The target is alkylmercury lyase.

Target sequence: MRIEVLYFEGCPNSAEACQRTEVALAALGWGKVAVHMREMRTAEDTKGTPFAGSPTISVDGRDIFPGANPASDLSCRIYQTPNGVAGLPTVDQLKEALINTGL

Starting minibinder sequence: SLALALIKRKRAQRIAIKYSDQIDKLIRKFKDAKSKKDKEKYKKKAEKAMKEFKDFLDEMEAKGILPKESLDYFRKVLKHQRARVKKYS

Computed backbone of the complex, before any changes:
């Protein structure tokens, strides 16, 4: 099982996305599962990935938040949260998404 | 009523997301365009859509429909979109 945060350099949300994913994993009893940061340096780097804007969180190469339009350029991702639109999912949203992927 | 306010907010969020998706598509077409004619066409379309998005966000702020957190994030998204157009120009 491989968990990745796909991001572009300079994205203000990438480190926090990693931290929230780690918190969600720990809350599910999976605190030893590593979260890998994967930088999209150019639009070409997005090919063959589930990248749908920065940050995208994937498990085994699949976006854990389905329904987003795939991106072939270094765009920002928009998340709808209970508190409104944001650049990050909540920890609770991450927990639910990780459960739904079969963890 | 609270229910009506929530409906207006959800609709405005959906519209704003649609603006952002459209702009990202146009920027991608601008970046990938091979002819000078197509490159100029998609640049103009992207710039027009970005202006409409900004005007929409300003209207949603003035009417109190979108919360500050959403407006702040959408404006950051728009700023990044403008930077991408400049980079690819």
């Amino acid at each position: 099982m491989r968990i990745e945060v796909l991001y572009f350099e300079g994205c203000p949300n990438s480190a926090e996305a990693c931290q929230r994913t780690e918190v969600a994993l720990a809350a599910l009893g999976w605190g030893k599962v590593a979260v890998h940061m994967r930088e999209m340096r150019t639009a070409e780097d997005t090919k063959g990935t589930p990248f749908a804007g920065s940050p995208t969180i994937s498990v085994d190469g699949r976006d854990i938040f389905p329904g987003a339009n795939p991106a072939s350029d270094l765009s920002c991702r928009i998340y709808q949260t209970p508190n409104g639109v944001a650049g990050l999912p909540t920890v609770d949203q991450l927990k639910e998404a990780l459960i739904n992927t079969g963890l | 009523s609270l229910a009506l306010a929530l409906i207006k907010r959800k609709r405005a969020q959906r519209i704003a997301i649609k603006y952002s998706d459209q702009i990202d598509k146009l920027i991608r077409k601008f970046k990938d365009a091979k002819s000078k004619k197509d490159k100029e066409k998609y640049k103009k379309k992207a710039e027009k859509a970005m202006k409409e998005f900004k005007d929409f966000l300003d209207e949603m702020e003035a009417k109190g429909i979108l919360p500050k957190e959403s407006l702040d994030y959408f404006r950051k998204v728009l700023k990044h979109q403008r930077a991408r157009v400049k980079k690819y120009s």

All structures and binding changes described here come from computational modelling of the interface, and none has been measured.

The first variant puts tyrosine in place of binder Ser70 and tryptophan in place of His80, and the predicted call is sharply reduced binding. Both lie on helix 3. In the starting design, Ser70 hydrogen-bonds to the backbone of target Val85, while His80 bonds to the backbone of target Leu74 and rests against Phe8, Ser75 and Cys76. The variant cannot be placed reliably on the target, so its contacts are unknown. Either larger ring may be too bulky for its site. The starting design remains the running best.

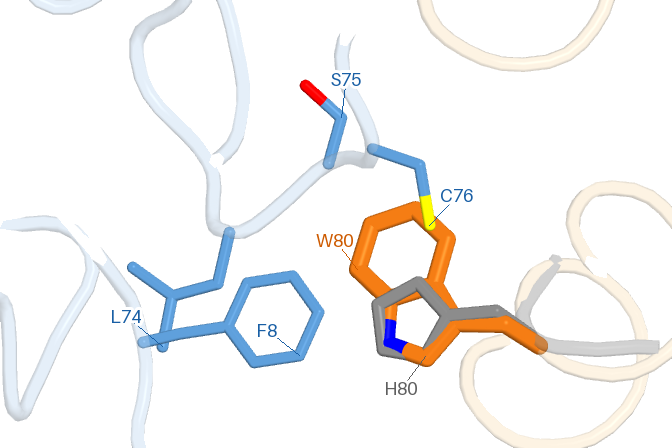
Tryptophan (orange) in place of His80 (gray), laid onto the starting design's pose, with target Phe8, Leu74, Ser75 and Cys76 in blue. These views use one predicted model apiece and draw its polar contacts as dashes; only those that persist from model to model count as bonds in the text.

With threonine in place of Arg28 and serine in place of Tyr73, predicted affinity is reduced. On helix 1, Thr28 only grazes target Ser72 and Asp73, where arginine packs. On helix 3, Ser73 keeps contact with target Ala86 but gives up tyrosine's packing against Ile78 and Gly87 and its hydrogen bond to the Arg77 backbone. Losing the ring's broad surface is a plausible cause, although the two mutations are not separated. Neither is kept.

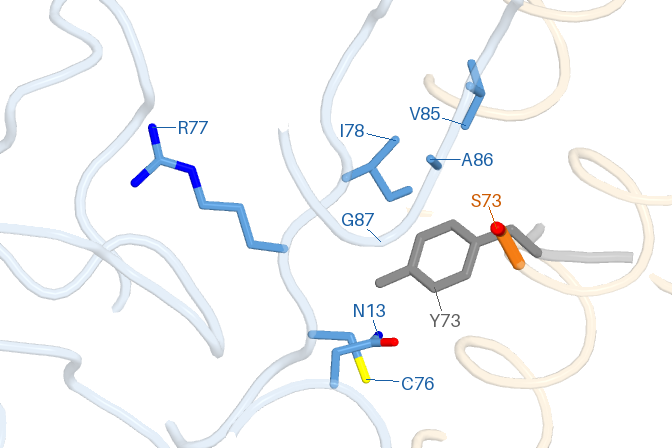
Serine in place of Tyr73, near target Arg77, Ile78, Ala86 and Gly87.

The variant with asparagine in place of Asp24 gives a predicted loss of affinity. This helix 1 position skims target Ser75 with either residue, and asparagine also brushes target Asp73. Elsewhere, binder Lys31 stops packing against target Asp73, and binder Arg84 against target Ser75. Removing the negative charge may let these basic side chains shift, which would make the effect indirect. Asp24 stays.

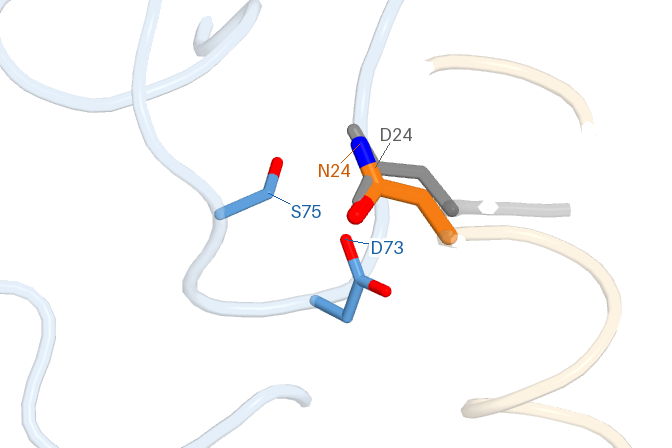
Asparagine in place of Asp24, near target Asp73 and Ser75.

Phenylalanine in place of Lys76 is predicted to help binding. The lysine, on helix 3, has no lasting partner, whereas the ring lies against target Phe8, Pro12 and Cys76. Binder Gln13 also gains a hydrogen bond to the target Val85 backbone, while binder Phe74 loses contact with target Ile78. The benefit could come from covering a nonpolar patch or from removing a charge beside it. This variant becomes the running best.

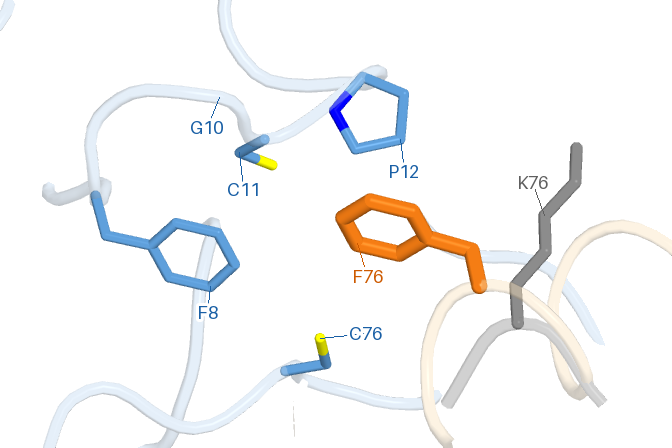
Phenylalanine in place of Lys76, near target Phe8, Pro12 and Cys76.

For leucine in place of Phe74, the computed binding verdict is favorable. In the running best, this helix 3 phenylalanine packs only against target Val85. Leucine reaches both Val85 and Ile78, and binder Ser70 now also settles against Val85. A smaller, branched side chain seems to fit these aliphatic residues better than a flat ring. Leu74 joins Phe76 in the running best.

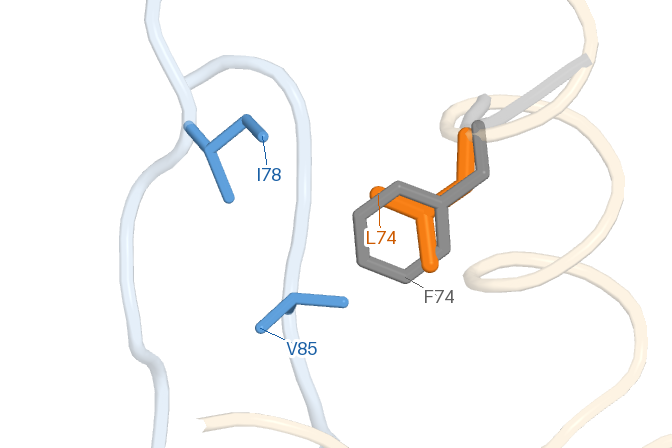
Leucine in place of Phe74, near target Ile78 and Val85.

With leucine in place of Tyr73 and asparagine in place of His80, the predicted call is little effect on binding. Leu73 covers target Val85, Ala86 and Gly87 but lacks tyrosine's Ile78 contact and its bond to the Arg77 backbone. Asn80 preserves the hydrogen bond to target Leu74 and the contact with Cys76, losing Phe8. Each replacement appears to retain enough of the original chemistry, nonpolar bulk at 73 and hydrogen bonding at 80. Neither is carried forward.

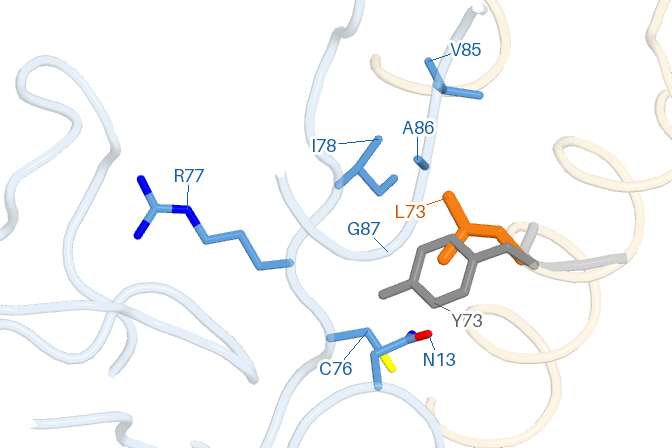
Leucine in place of Tyr73, near target Arg77, Ile78, Val85, Ala86 and Gly87.

Predicted affinity with lysine in place of Gln22 is essentially unchanged. Neither side chain at this helix 1 position engages the target consistently, so the added charge presumably has nothing to act on. Gln22 is retained.

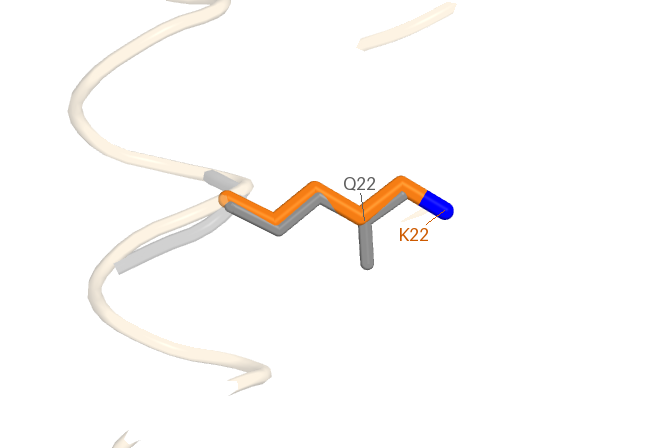
Lysine in place of Gln22, with no target residue close enough to be drawn.

The variant with tyrosine in place of Val77 gives a large predicted loss of affinity. Valine, on helix 3, sits against target Cys76, and tyrosine extends to Ile78 as well. However, binder Tyr73 and Leu74 both lose their hold on Ile78, and binder Arg84 no longer packs against target Asp73. A new hydrogen bond from binder Arg28 to the target Pro70 backbone does not compensate. The rigid ring probably crowds the middle of the interface, and the mutation is dropped.

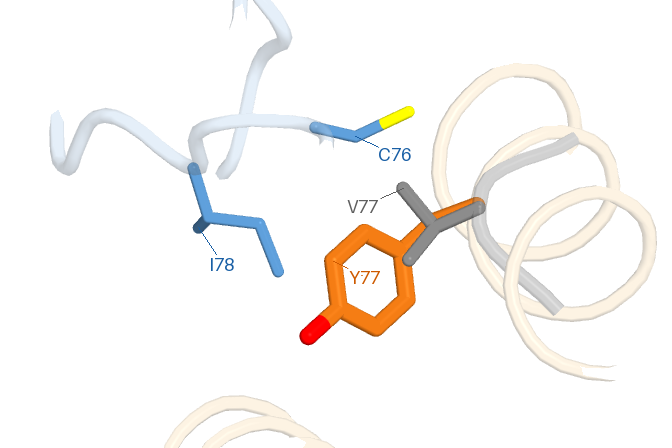
Tyrosine in place of Val77, near target Cys76 and Ile78.

Arginine in place of Lys31, together with aspartate in place of Pro67, is neutral for modelled binding. Lys31, on helix 1, only skirts target Ala43 and Asp73, whereas arginine hydrogen-bonds to Ser72. Loop position 67 stays at the fringe, near target Asn83. Binder Arg28 gains a salt bridge with target Asp73, but binder Arg84 and Tyr88 lose packing there and Gln13 loses its bond to target Val85. These gains and losses may cancel, and the running best stands.

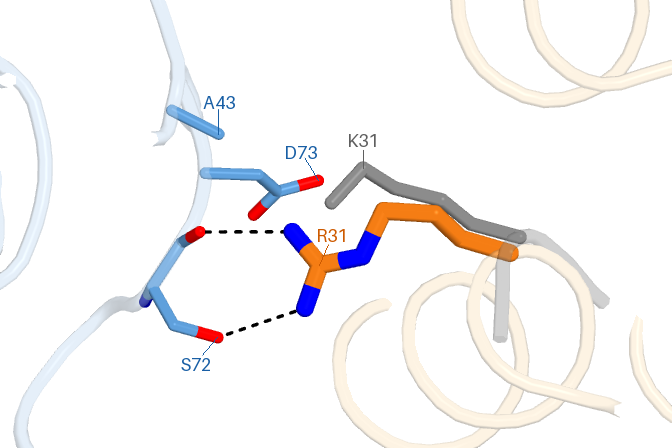
Arginine in place of Lys31, near target Ala43, Ser72 and Asp73.

For lysine in place of Tyr73, the predicted binding verdict is strongly unfavorable. Lysine still reaches target Ala86 and Gly87 but forfeits the Ile78 packing and the Arg77 backbone bond. The leucine-containing variant lacks those same contacts at little cost, so the likelier problem is a charge placed in a site that suits nonpolar bulk. Tyr73 stays.

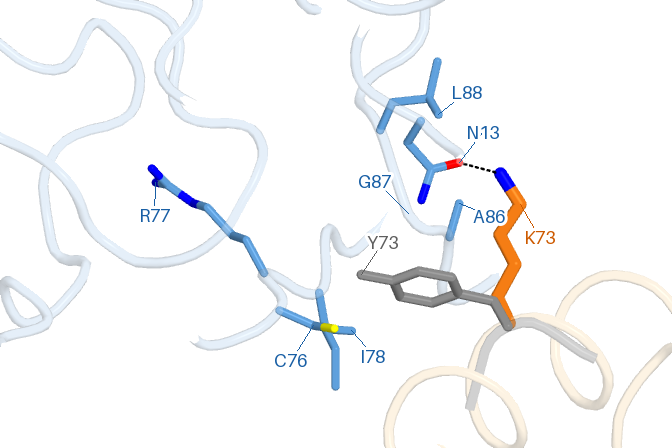
Lysine in place of Tyr73, near target Arg77, Ile78, Ala86 and Gly87.

With glutamine in place of Phe76, the predicted call is no appreciable change in binding. The ring packs against target Pro12 and Cys76 in the running best, while glutamine merely grazes Pro12. This suggests that the earlier gain here owes something to removing lysine and does not depend on an aromatic ring. Phe76 remains in the running best.

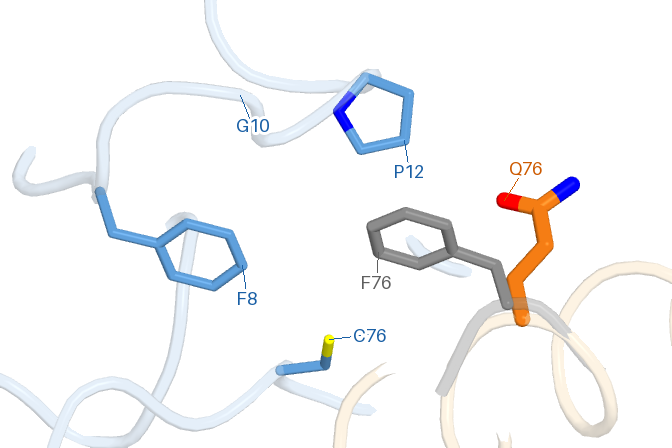
Glutamine in place of Phe76, near target Phe8, Gly10, Pro12 and Cys76.

Computed affinity with histidine in place of Arg28 is about the same. Both residues make only glancing contact with target Ser72, so there appears to be little to lose or gain. The mutation is not adopted.

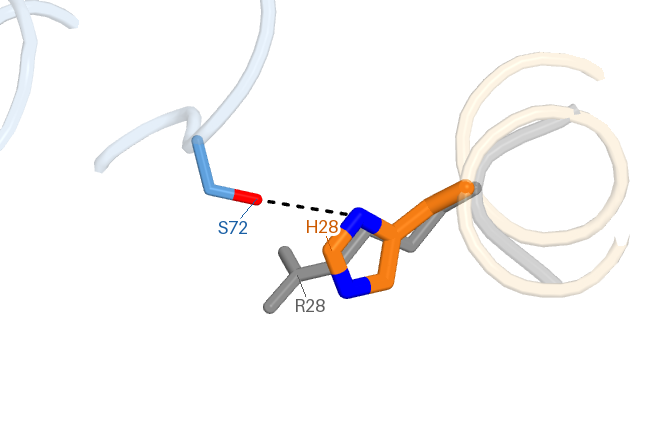
Histidine in place of Arg28, near target Ser72.

The variant with aspartate in place of Gln13 and valine in place of Arg28 gives a predicted gain in affinity. On helix 1, Asp13 keeps glutamine's packing against target Val85 but loses the bond to its backbone and the Gly84 contact. Val28, like arginine, hardly meets the target. The new contacts arise nearby: binder Arg9 hydrogen-bonds to the target Pro82 backbone and lies against Gly84, and binder Lys31 packs against target Asp73. Aspartate may help orient Arg9, one helical turn away, but neither mutation can be credited alone. Both enter the running best.

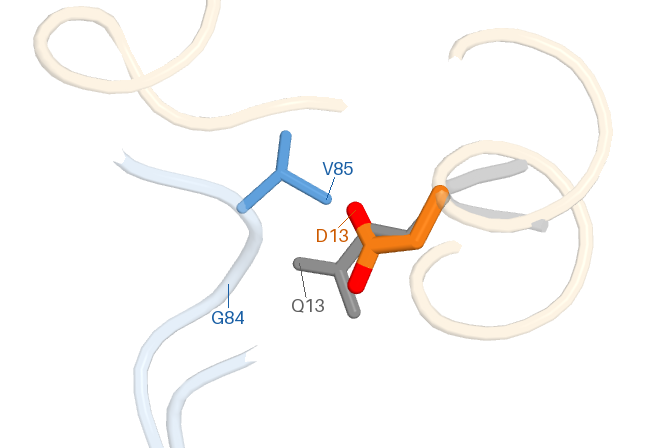
Aspartate in place of Gln13, near target Gly84 and Val85.

Asparagine in place of His80, now on its own, is predicted to be neutral for binding. The amide reproduces histidine's hydrogen bond to the target Leu74 backbone and its contact with Cys76, but does not reach Phe8. That ring contact therefore seems dispensable. His80 is retained.

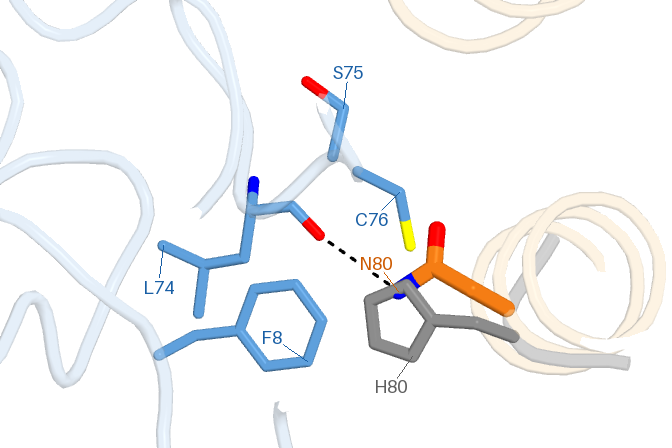
Asparagine in place of His80, near target Phe8, Leu74, Ser75 and Cys76.

For arginine in place of Lys31 alone, the modelled binding verdict is neutral. Lysine's packing against target Asp73 gives way to a salt bridge with that residue and a hydrogen bond to the Ser72 backbone. Polar contacts at the edge of an interface compete with water, which may explain why they add so little. Lys31 stays.

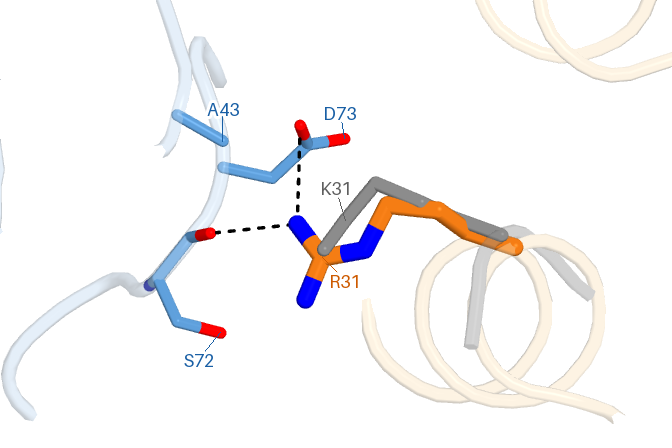
Arginine in place of Lys31, with target Ala43, Ser72 and Asp73.

With glutamine in place of Ile17, the predicted call is about equal binding. Isoleucine, on helix 1, spans target Ile78, Gln80 and Val85, and glutamine keeps only Ile78. New hydrogen bonds, from binder Arg9 to target Asn83 and from binder Asp13 to target Gln80 and Val85, may offset the lost packing. The running best keeps Ile17.

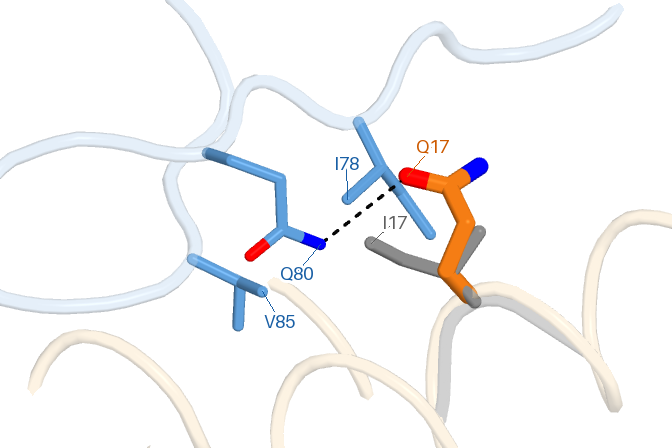
Glutamine in place of Ile17, near target Ile78, Gln80 and Val85.

Expected affinity with leucine in place of Val77 is essentially unchanged. Leucine maintains the contact with target Cys76 and adds Ile78, which binder Tyr73 in turn loses. Unlike tyrosine here, it leaves the packing of binder Leu74 and Arg84 intact, suggesting room for a modestly larger aliphatic group. Val77 is retained.

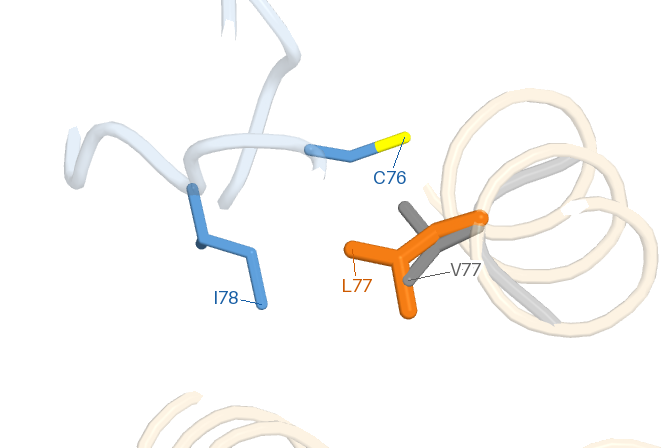
Leucine in place of Val77, near target Cys76 and Ile78.

The variant with serine in place of Val28 and methionine in place of Ser70 gives a predicted loss of affinity. Position 28 remains marginal. Met70 lies against target Gly84 and Val85 but lacks serine's hydrogen bond to the Val85 backbone. Binder Arg9 also lets go of target Pro82 and Gly84, and binder Tyr73 loses packing against target Arg77. These changes point to excess bulk at position 70, although its effect is not isolated. Neither mutation is kept.

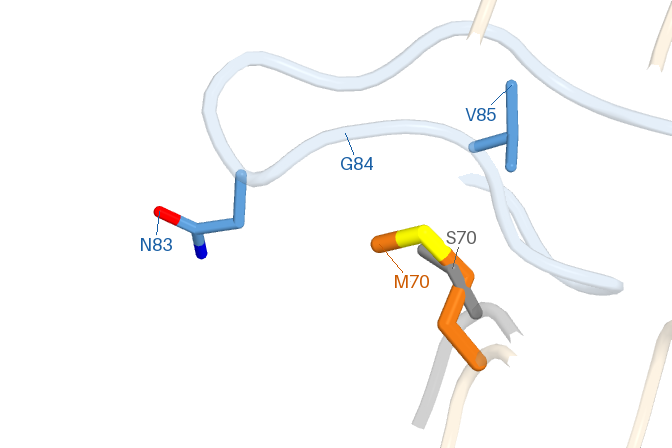
Methionine in place of Ser70, near target Asn83, Gly84 and Val85.

Glutamate in place of Asp13 is neutral for predicted binding. The longer acid keeps the packing against target Val85, bonds to its backbone and reaches Gly84. Meanwhile, binder Arg9 loses contact with Gly84 and binder Ile17 with Val85, in what looks like an even exchange. Asp13 stays.

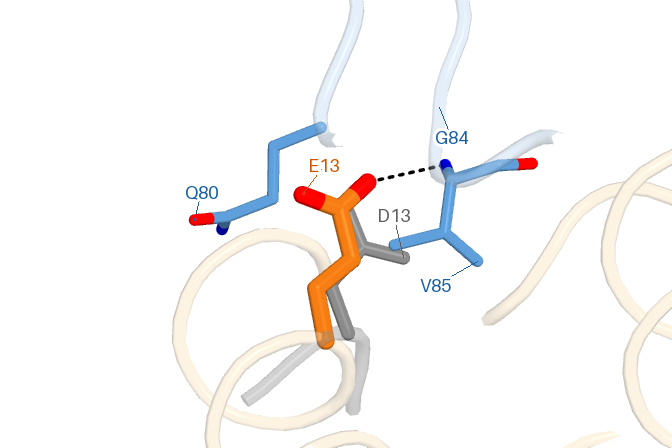
Glutamate in place of Asp13, near target Gln80, Gly84 and Val85.

The best design overall carries Asp13, Val28, Leu74 and Phe76. It has a confidently modelled interface and ranks far above the starting design in predicted binding.

Final sequence: SLALALIKRKRADRIAIKYSDQIDKLIVKFKDAKSKKDKEKYKKKAEKAMKEFKDFLDEMEAKGILPKESLDYLRFVLKHQRARVKKYS

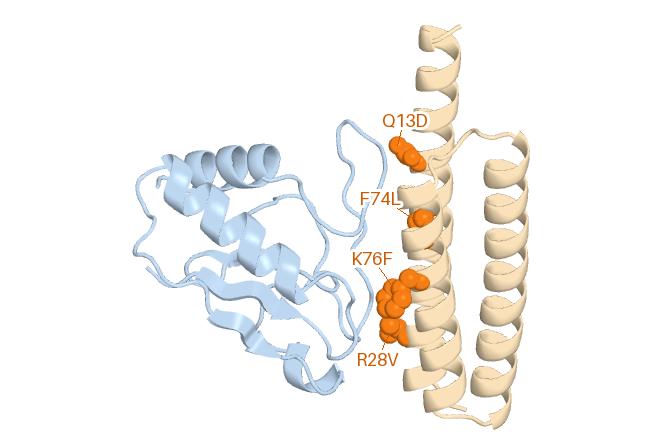
The final complex, with the target in pale blue, the binder in pale orange and the side chains that differ from the start as orange spheres.

The predictions favor a binder that lays helix 3 along the target's loop residues from Asp73 to Gly87, pairing nonpolar packing with hydrogen bonds to the backbone. At the center, binder position 73 suits a bulky uncharged residue such as tyrosine, position 74 prefers leucine to phenylalanine against target Ile78 and Val85, and position 77 takes valine or leucine against target Cys76. On either side, a small serine at 70 and histidine or asparagine at 80 bond to the backbones of target Val85 and Leu74, respectively. Binder Arg84 and Tyr88 engage target Asp73, although neither is varied here. Binder position 76 does better with an uncharged side chain, phenylalanine or glutamine, than with lysine.

Helix 1 provides support through Arg9, Asp13, Ile17 and Lys31. The predictions favor an acid at 13 combined with valine at 28, and aspartate over asparagine at 24, while accepting glutamine at 17 and arginine at 31. They argue most clearly against lysine at 73 and tyrosine at 77. On the evidence of paired mutations only, they also disfavor serine at 73, large residues at 70 and tryptophan at 80. Added contacts alone do not ensure better predicted binding, especially when a side chain gains them at its neighbors' expense.